The target is the SH2 domain of mouse Tensin-2.

Target sequence: WYKPHLSRDQAIALLKDKDPGAFLIRDSHSFQGAYGLALKVATPPPSAQPWKGDPSEQLVRHFLIETGPKGVKIKGCPTEPYFGSLSALVSQHSISPISLPCCLRIPS

Starting minibinder sequence: GSENLSKEEKAKKFTKIIGKIIQEAINKGLSLKEMRKLLKKLSKDEKLIKYGDEVLEAYEKGGEDFEDFHDDKVEKYAKEN

Predicted complex (target, then binder):
Amino acid sequence: WYKPHLSRDQAIALLKDKDPGAFLIRDSHSFQGAYGLALKVATPPPSAQPWKGDPSEQLVRHFLIETGPKGVKIKGCPTEPYFGSLSALVSQHSISPISLPCCLRIPS
Amino acid sequence: GSENLSKEEKAKKFTKIIGKIIQEAINKGLSLKEMRKLLKKLSKDEKLIKYGDEVLEAYEKGGEDFEDFHDDKVEKYAKEN
């Protein structure tokens, strides 16, 4: 699931036709020291704007993962702890998706 | 200064300044007010401060689609004189 060289648009192309819970993590091309988590969902967010490109692309949601001295964390959920690794963050959200709209489906 | 920079160079400048502020905020636990103060310390470009302020506010309030929001403001800053 870690695909460091993918762009945001390439992540959309890979995930838009997959089952909900399909995901990947890429390096952020906007920020050093951050990651992008792309996640296929069953239902678009309520704020989806139908004039913004392909509707299937709105089923791929994008979250920021920050890296700091305490580890890695999804930005935007104040109750989520820092994790010691991306693997630990992924494992937690495959079981109980505290900060995400659905469980991550870990490949094979 | 900044008036002589290409669109690409303006975009890199904006991204570098905002990235530095966010990393400092993560490392030291900076509030939005402290991030805004640092933005004004790092740049005298009024348009960079205007768009940077919007980015820092969005960063503080959430993280979903933040990269897209940031990249849109970078593009606006780079296109405006």
């Amino acid at each position: 699931w870690y695909k460091p060289h993918l762009s945001r648009d390439q992540a959309i192309a890979l995930l838009k036709d997959k089952d909900p819970g399909a995901f990947l993590i890429r390096d952020s091309h906007s920020f050093q020291g951050a990651y992008g988590l792309a996640l296929k969902v069953a239902t678009p967010p309520p704020s989806a704007q139908p004039w913004k490109g392909d509707p299937s692309e709105q089923l791929v949601r994008h979250f920021l993962i920050e890296t700091g001295p305490k580890g890695v964390k999804i930005k935007g959920c104040p109750t989520e702890p820092y994790f010691g690794s991306l693997s630990a963050l992924v494992s937690q959200h495959s079981i109980s998706p505290i900060s995400l709209p659905c469980c991550l489906r870990i490949p094979s | 200064g900044s008036e002589n920079l290409s669109k690409e160079e303006k975009a890199k400048k904006f991204t570098k300044i905002i990235g530095k502020i966010i990393q400092e905020a993560i490392n030291k636990g900076l509030s939005l007010k402290e991030m805004r103060k640092l933005l004004k310390k790092l740049s005298k470009d009024e348009k960079l401060i205007k768009y940077g302020d919007e980015v820092l506010e969005a960063y503080e309030k959430g993280g979903e689609d933040f990269e897209d929001f940031h990249d849109d403001k970078v593009e606006k800053y780079a296109k405006e004189n």

All structures and effects described here are computed rather than measured, and each outcome reflects how a model rates the predicted interface.

The first variant makes the binder swaps E64G and D71L, which together are predicted to be very harmful. In the parent sequence, loop residue E64 forms a salt bridge with target R61 and rests against target F63, while D71 in helix 4 hydrogen-bonds to target S30. Neither new side chain can make those polar contacts, which may be why the variant has no reliable placement on the target.

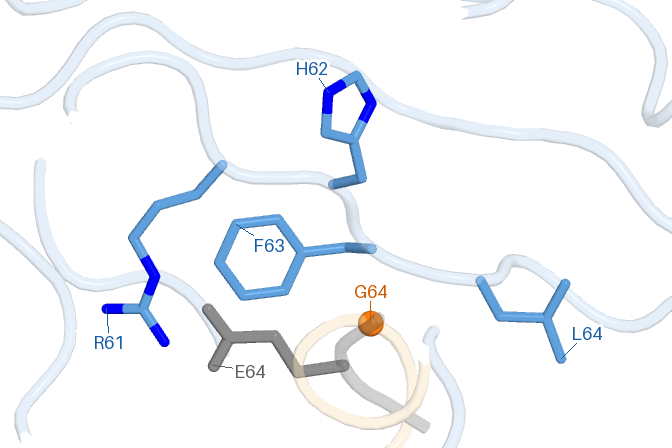
E64G is shown with the old side chain in gray, the new residue in orange and target R61, H62, F63 and L64 in blue. Each close-up shows one of several predicted models, with close polar atoms joined by dashes; the description keeps to bonds found in a majority of the models.

G63V with F66L is predicted to be helpful. In helix 4, leucine keeps the contact that phenylalanine made with target F31. Loop residue G63 only grazes the target, and valine makes no consistent contact. Nearby, binder D65 settles against target H62 as binder E64 leaves target F63. The loop may be adjusting, but the contacts do not clearly explain the gain. Both swaps join the parent sequence.

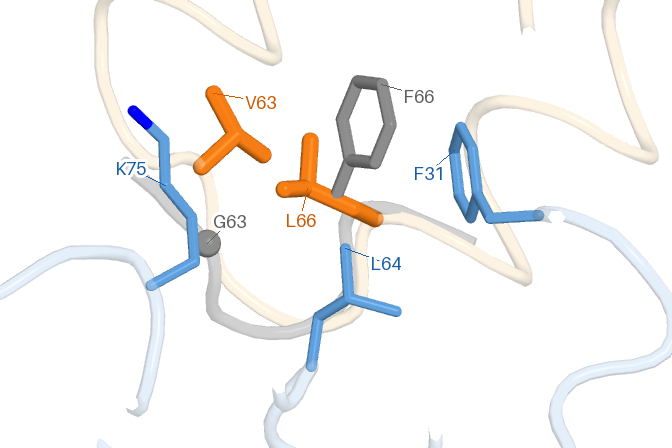
F66L and G63V appear with target F31, L64 and K75.

Pairing I26Y with Y59Q is predicted to do severe harm. Binder I26 in helix 1 and Y59 in helix 3 both lie against target E66, and the tyrosine also hydrogen-bonds to it and touches target K75. The variant cannot be placed with confidence, so losing a ring at 59 and crowding at 26 are only possible causes.

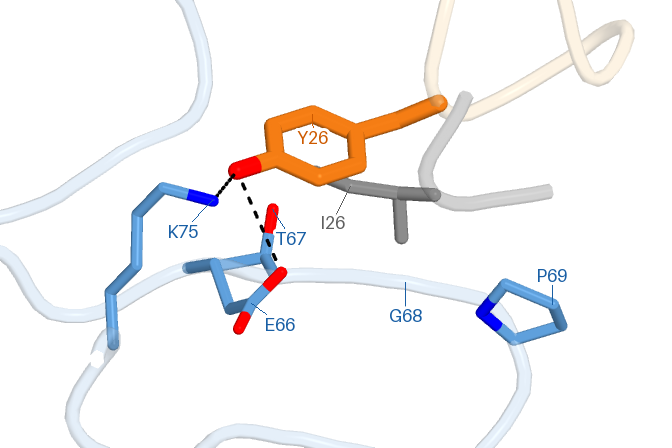
I26Y is drawn near target E66, T67 and K75.

Q23N and I26H, both in helix 1, are predicted to be harmful as a pair. The shorter asparagine loses the hydrogen bond from Q23 to the backbone of target T67. Histidine stays against target E66 and adds a hydrogen bond to it, so an extra polar contact does not guarantee a better design.

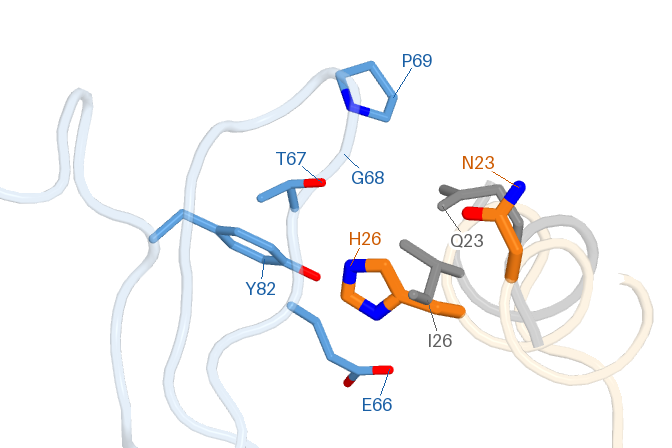
I26H and Q23N appear with target E66, T67, G68 and P69.

The prediction for N27D with E64D is neutral, and the parent sequence stays as it is. Binder position 27 only brushes target P69 with either side chain. Aspartate at 64 preserves the salt bridge to target R61 and touches target P45, suggesting that charge matters more than length here.

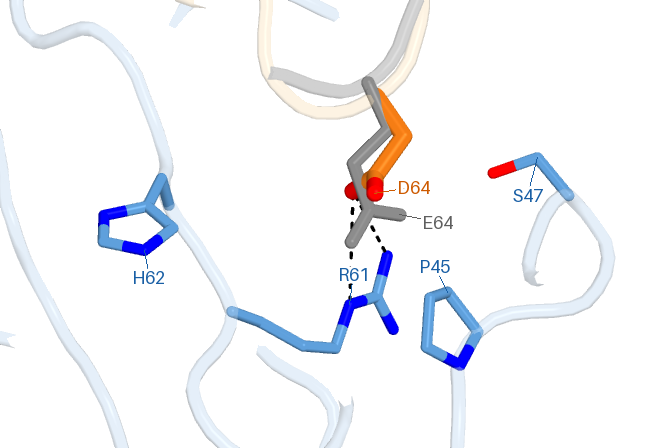
E64D is shown with target P45, S47, R61 and H62.

A variant carrying I22E and E67S is predicted to be very harmful. Binder E67 in helix 4 forms a salt bridge with target R26 and a hydrogen bond with target S28, and both it and binder I22 touch target F31. Serine removes the charge that suits the arginine, while glutamate at 22 brings a charge to a hydrophobic contact. Either could explain why no dependable binding mode emerges.

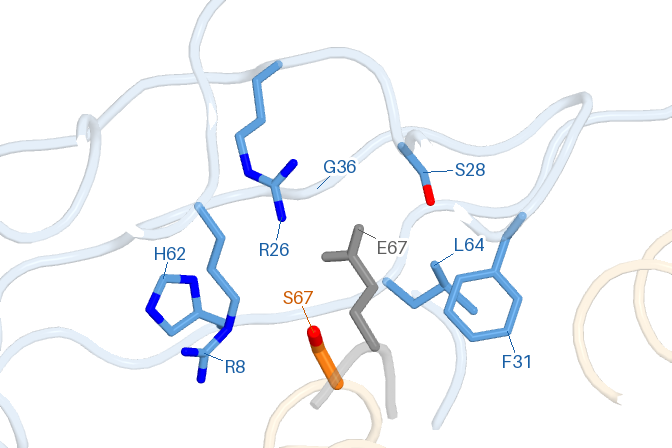
E67S is drawn among target R8, R26, S28 and F31.

Two methionine swaps, Q23M and I26M, are predicted to help. Binder position 23 gives up its hydrogen bond to the backbone of target T67 and merely skims target Q32. M26 keeps the contact with target E66 and also reaches target A34, plausibly because its unbranched chain is longer and more flexible. Other contacts rearrange too: binder Y59 meets target L64 but loses its backbone hydrogen bond to target K75, and binder E64 returns to target F63. Both methionines are carried forward.

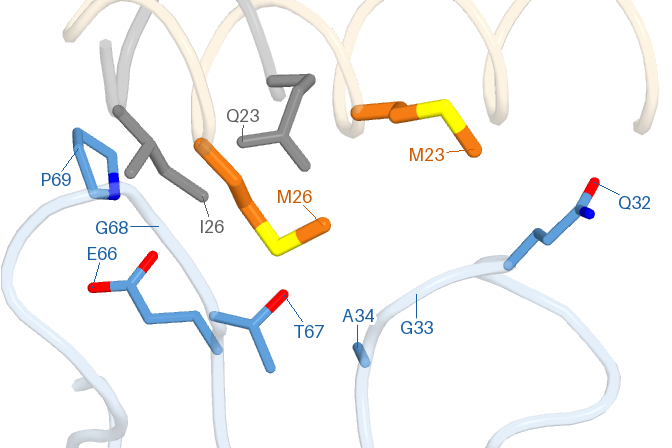
I26M and Q23M appear with target Q32, A34, E66 and T67.

L66F combined with D71F is predicted to be strongly harmful. The restored phenylalanine at binder position 66 touches target F31, as leucine did. At 71, the hydrogen bond to target S30 disappears and the new ring finds no lasting partner. An exposed hydrophobic group could be the problem, although this variant does not separate the swaps.

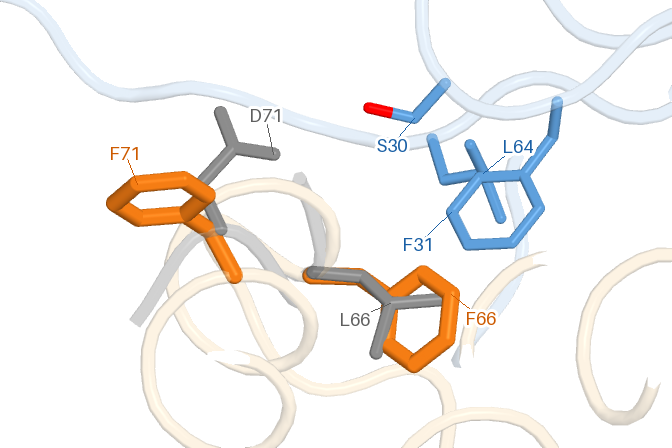
L66F and D71F are shown with target S30, F31 and L64.

Great harm is also predicted for M23T with Y59S. Threonine gains a hydrogen bond to the backbone of target Q32, and serine makes one to target K75. However, the tyrosine's packing against target L64 and K75 is gone, along with its hydrogen bond to target E66, and binder D65 loses its backbone pairing with target H62. Small polar groups seem a poor substitute for the surface that the ring covers.

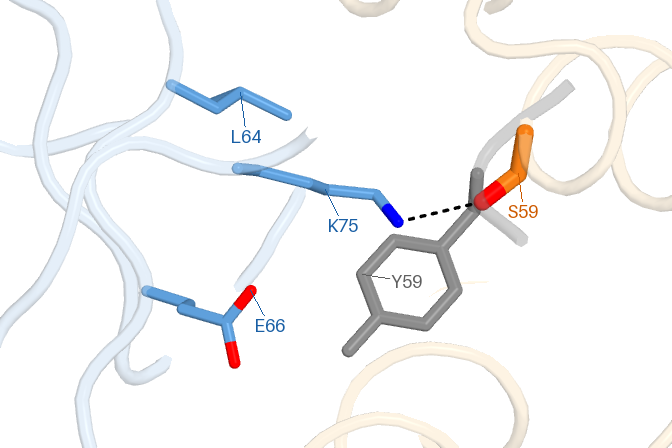
Y59S is drawn beside target L64, E66 and K75.

Together, I22F and E64L are predicted to be very harmful. Leucine cannot replace the salt bridge from binder E64 to target R61, and phenylalanine may be too bulky where I22 meets target F31. The modelled complex is too uncertain to show what either new side chain does.

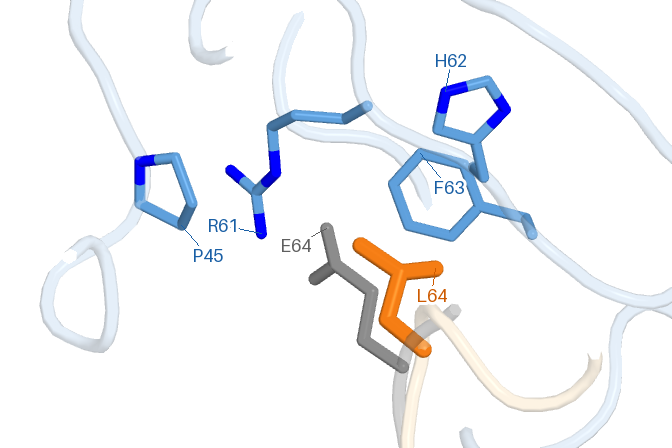
E64L, overlaid on the parent sequence's pose, appears with target P45, R61, H62 and F63.

The loop swaps E64Y and D65W are predicted to do heavy harm. Tyrosine lies against target F63, G76 and S99 but forfeits the salt bridge to target R61. Tryptophan makes only glancing contacts, whereas D65 had a salt bridge to target R8 and a backbone hydrogen bond to target H62. The whole binder shifts, which suggests that the two acids help to position it.

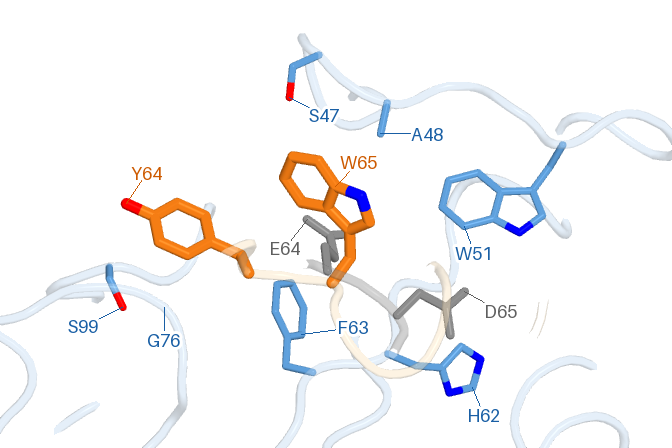
E64Y and D65W are shown with target S47, H62, F63, G76 and S99.

For E64Q with H70F, the predicted effect is again very harmful. Phenylalanine in helix 4 touches target S30 and F31 just as histidine did. Glutamine reduces the salt bridge with target R61 to a hydrogen bond, and neighbouring binder D65 loses its hold on target H62. This fits a need for negative charge at 64, though H70F may contribute.

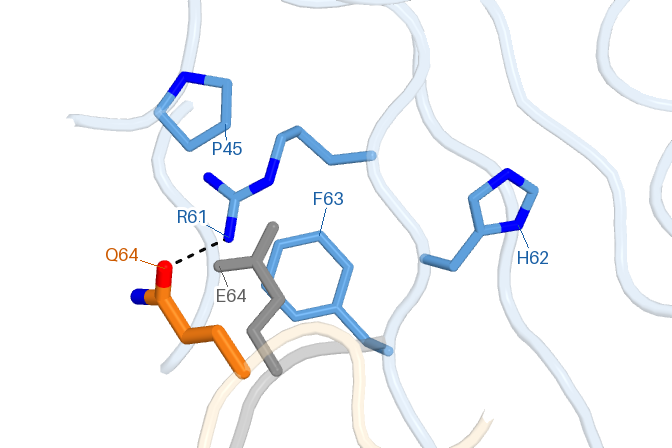
E64Q is drawn with target P45, R61, H62 and F63.

D65P plus D68E is predicted to be highly harmful. Proline has neither a charge nor a backbone NH, and binder position 65 loses both the salt bridge to target R8 and the backbone bond to target H62. Binder position 68 trades its contact with target R8 for a salt bridge to target K52, which apparently cannot compensate.

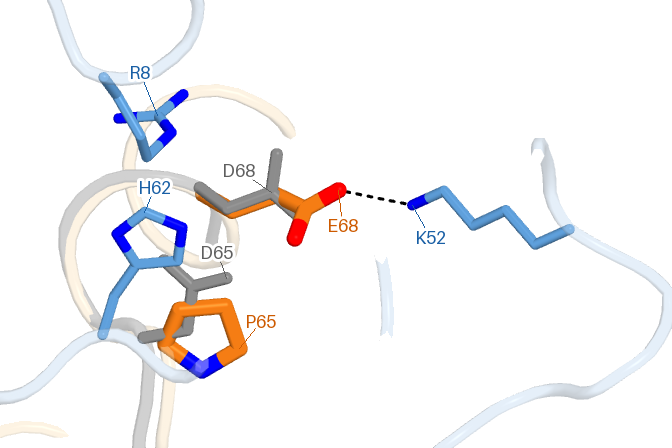
D65P and D68E appear with target R8, K52 and H62.

N27R with D68G is predicted to be helpful. Arginine, like asparagine before it, stays at the fringe near target P69. Glycine in helix 4 gives up most of the contact with target R8, but target W51 now lies against binder D65 and F69 and hydrogen-bonds to D65. Removing a side chain may make room for this tryptophan, outweighing the hydrogen bonds lost from binder E67 to the target H29 backbone and from binder D71 to target S30. The parent sequence takes both swaps.

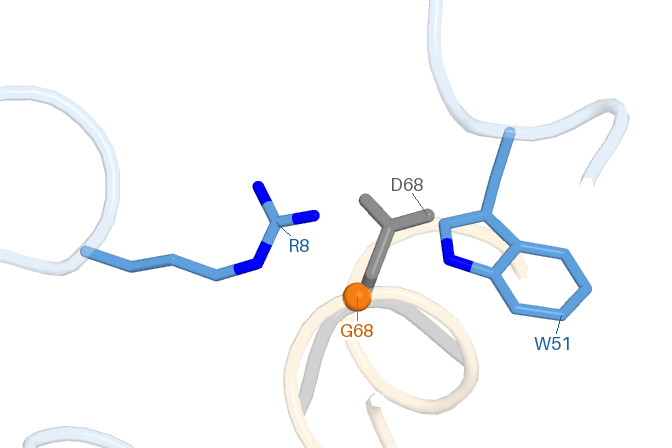
D68G is shown beside target R8 and W51.

R36K and L66F are predicted to be harmless but bring no gain, so neither is kept. Binder position 36, in helix 2, has no stable target contact before or after. Position 66 meets target F31 as either leucine or phenylalanine. This tolerance points to D71F as the likelier cause of harm in the earlier pairing with L66F.

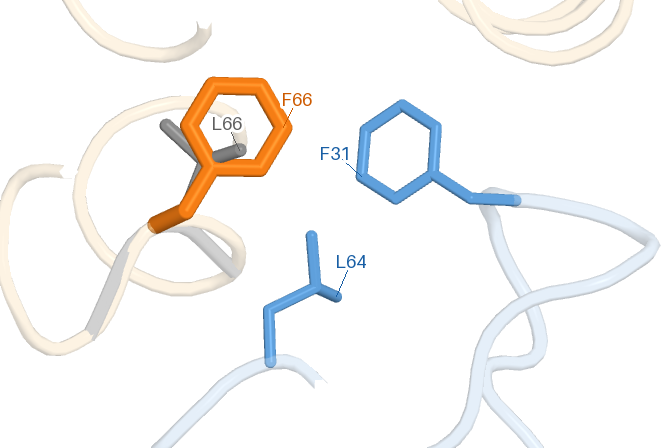
L66F is drawn with target F31 and L64.

Combining D65M with L66V is predicted to be very harmful. Valine still touches target F31 and adds target L64. Methionine stays against target H62 but loses the backbone bond to it, the salt bridge to target R8 and the contacts with target W51. Binder F69 and D72 also part from W51, so the aspartate probably organizes this whole patch.

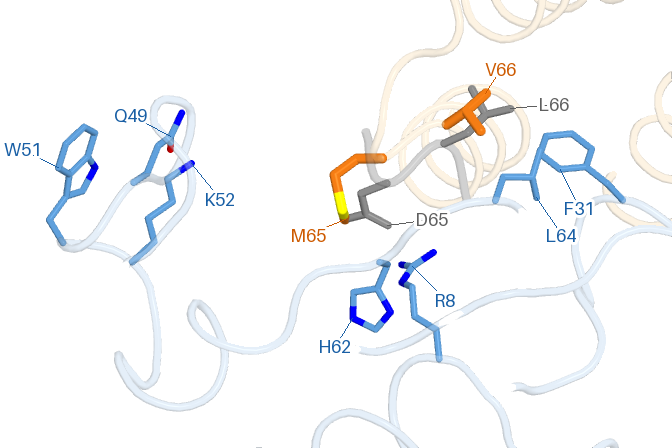
D65M and L66V appear with target R8, F31, W51, H62 and L64.

The best design carries Q23M, I26M, N27R, G63V, F66L and D68G. It is predicted to be far better than the start, and its interface is modelled with confidence.

Final sequence: GSENLSKEEKAKKFTKIIGKIIMEAMRKGLSLKEMRKLLKKLSKDEKLIKYGDEVLEAYEKGVEDLEGFHDDKVEKYAKEN

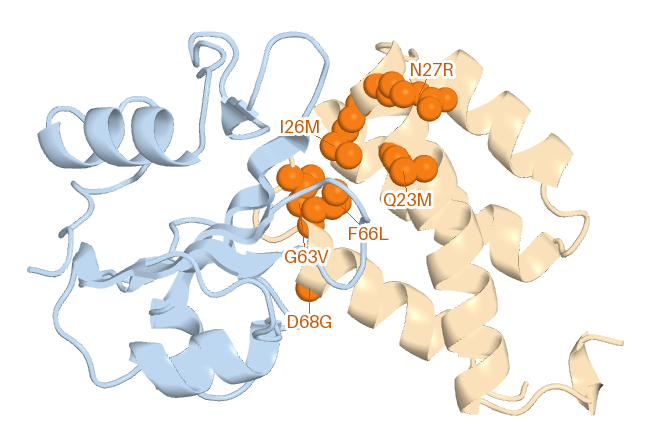
The final complex shows the target in pale blue and the binder in pale orange, with side chains that differ from the start as orange spheres.

Against this target, the predictions favor acidic binder residues facing the arginines: glutamate or aspartate at 64 for target R61, D65 for target R8, and E67 for target R26 and S28. Binder D65 also pairs its backbone with target H62 and hydrogen-bonds to target W51.

Around these charges, they favor close packing. Binder I22, H70 and a leucine or phenylalanine at 66 gather around target F31. Binder Y59 covers target L64 and K75 while hydrogen-bonding to target E66, and a flexible methionine at 26 spans target G33, A34 and E66. Glycine at binder position 68 appears to leave space for target W51 to meet binder F69 and D72.

Because the swaps come in pairs, these individual preferences remain inferences. The predictions argue against removing the charge at binder positions 64, 65 or 67, replacing Y59 with a smaller polar residue, putting charge or extra bulk at 22, and making 71 hydrophobic.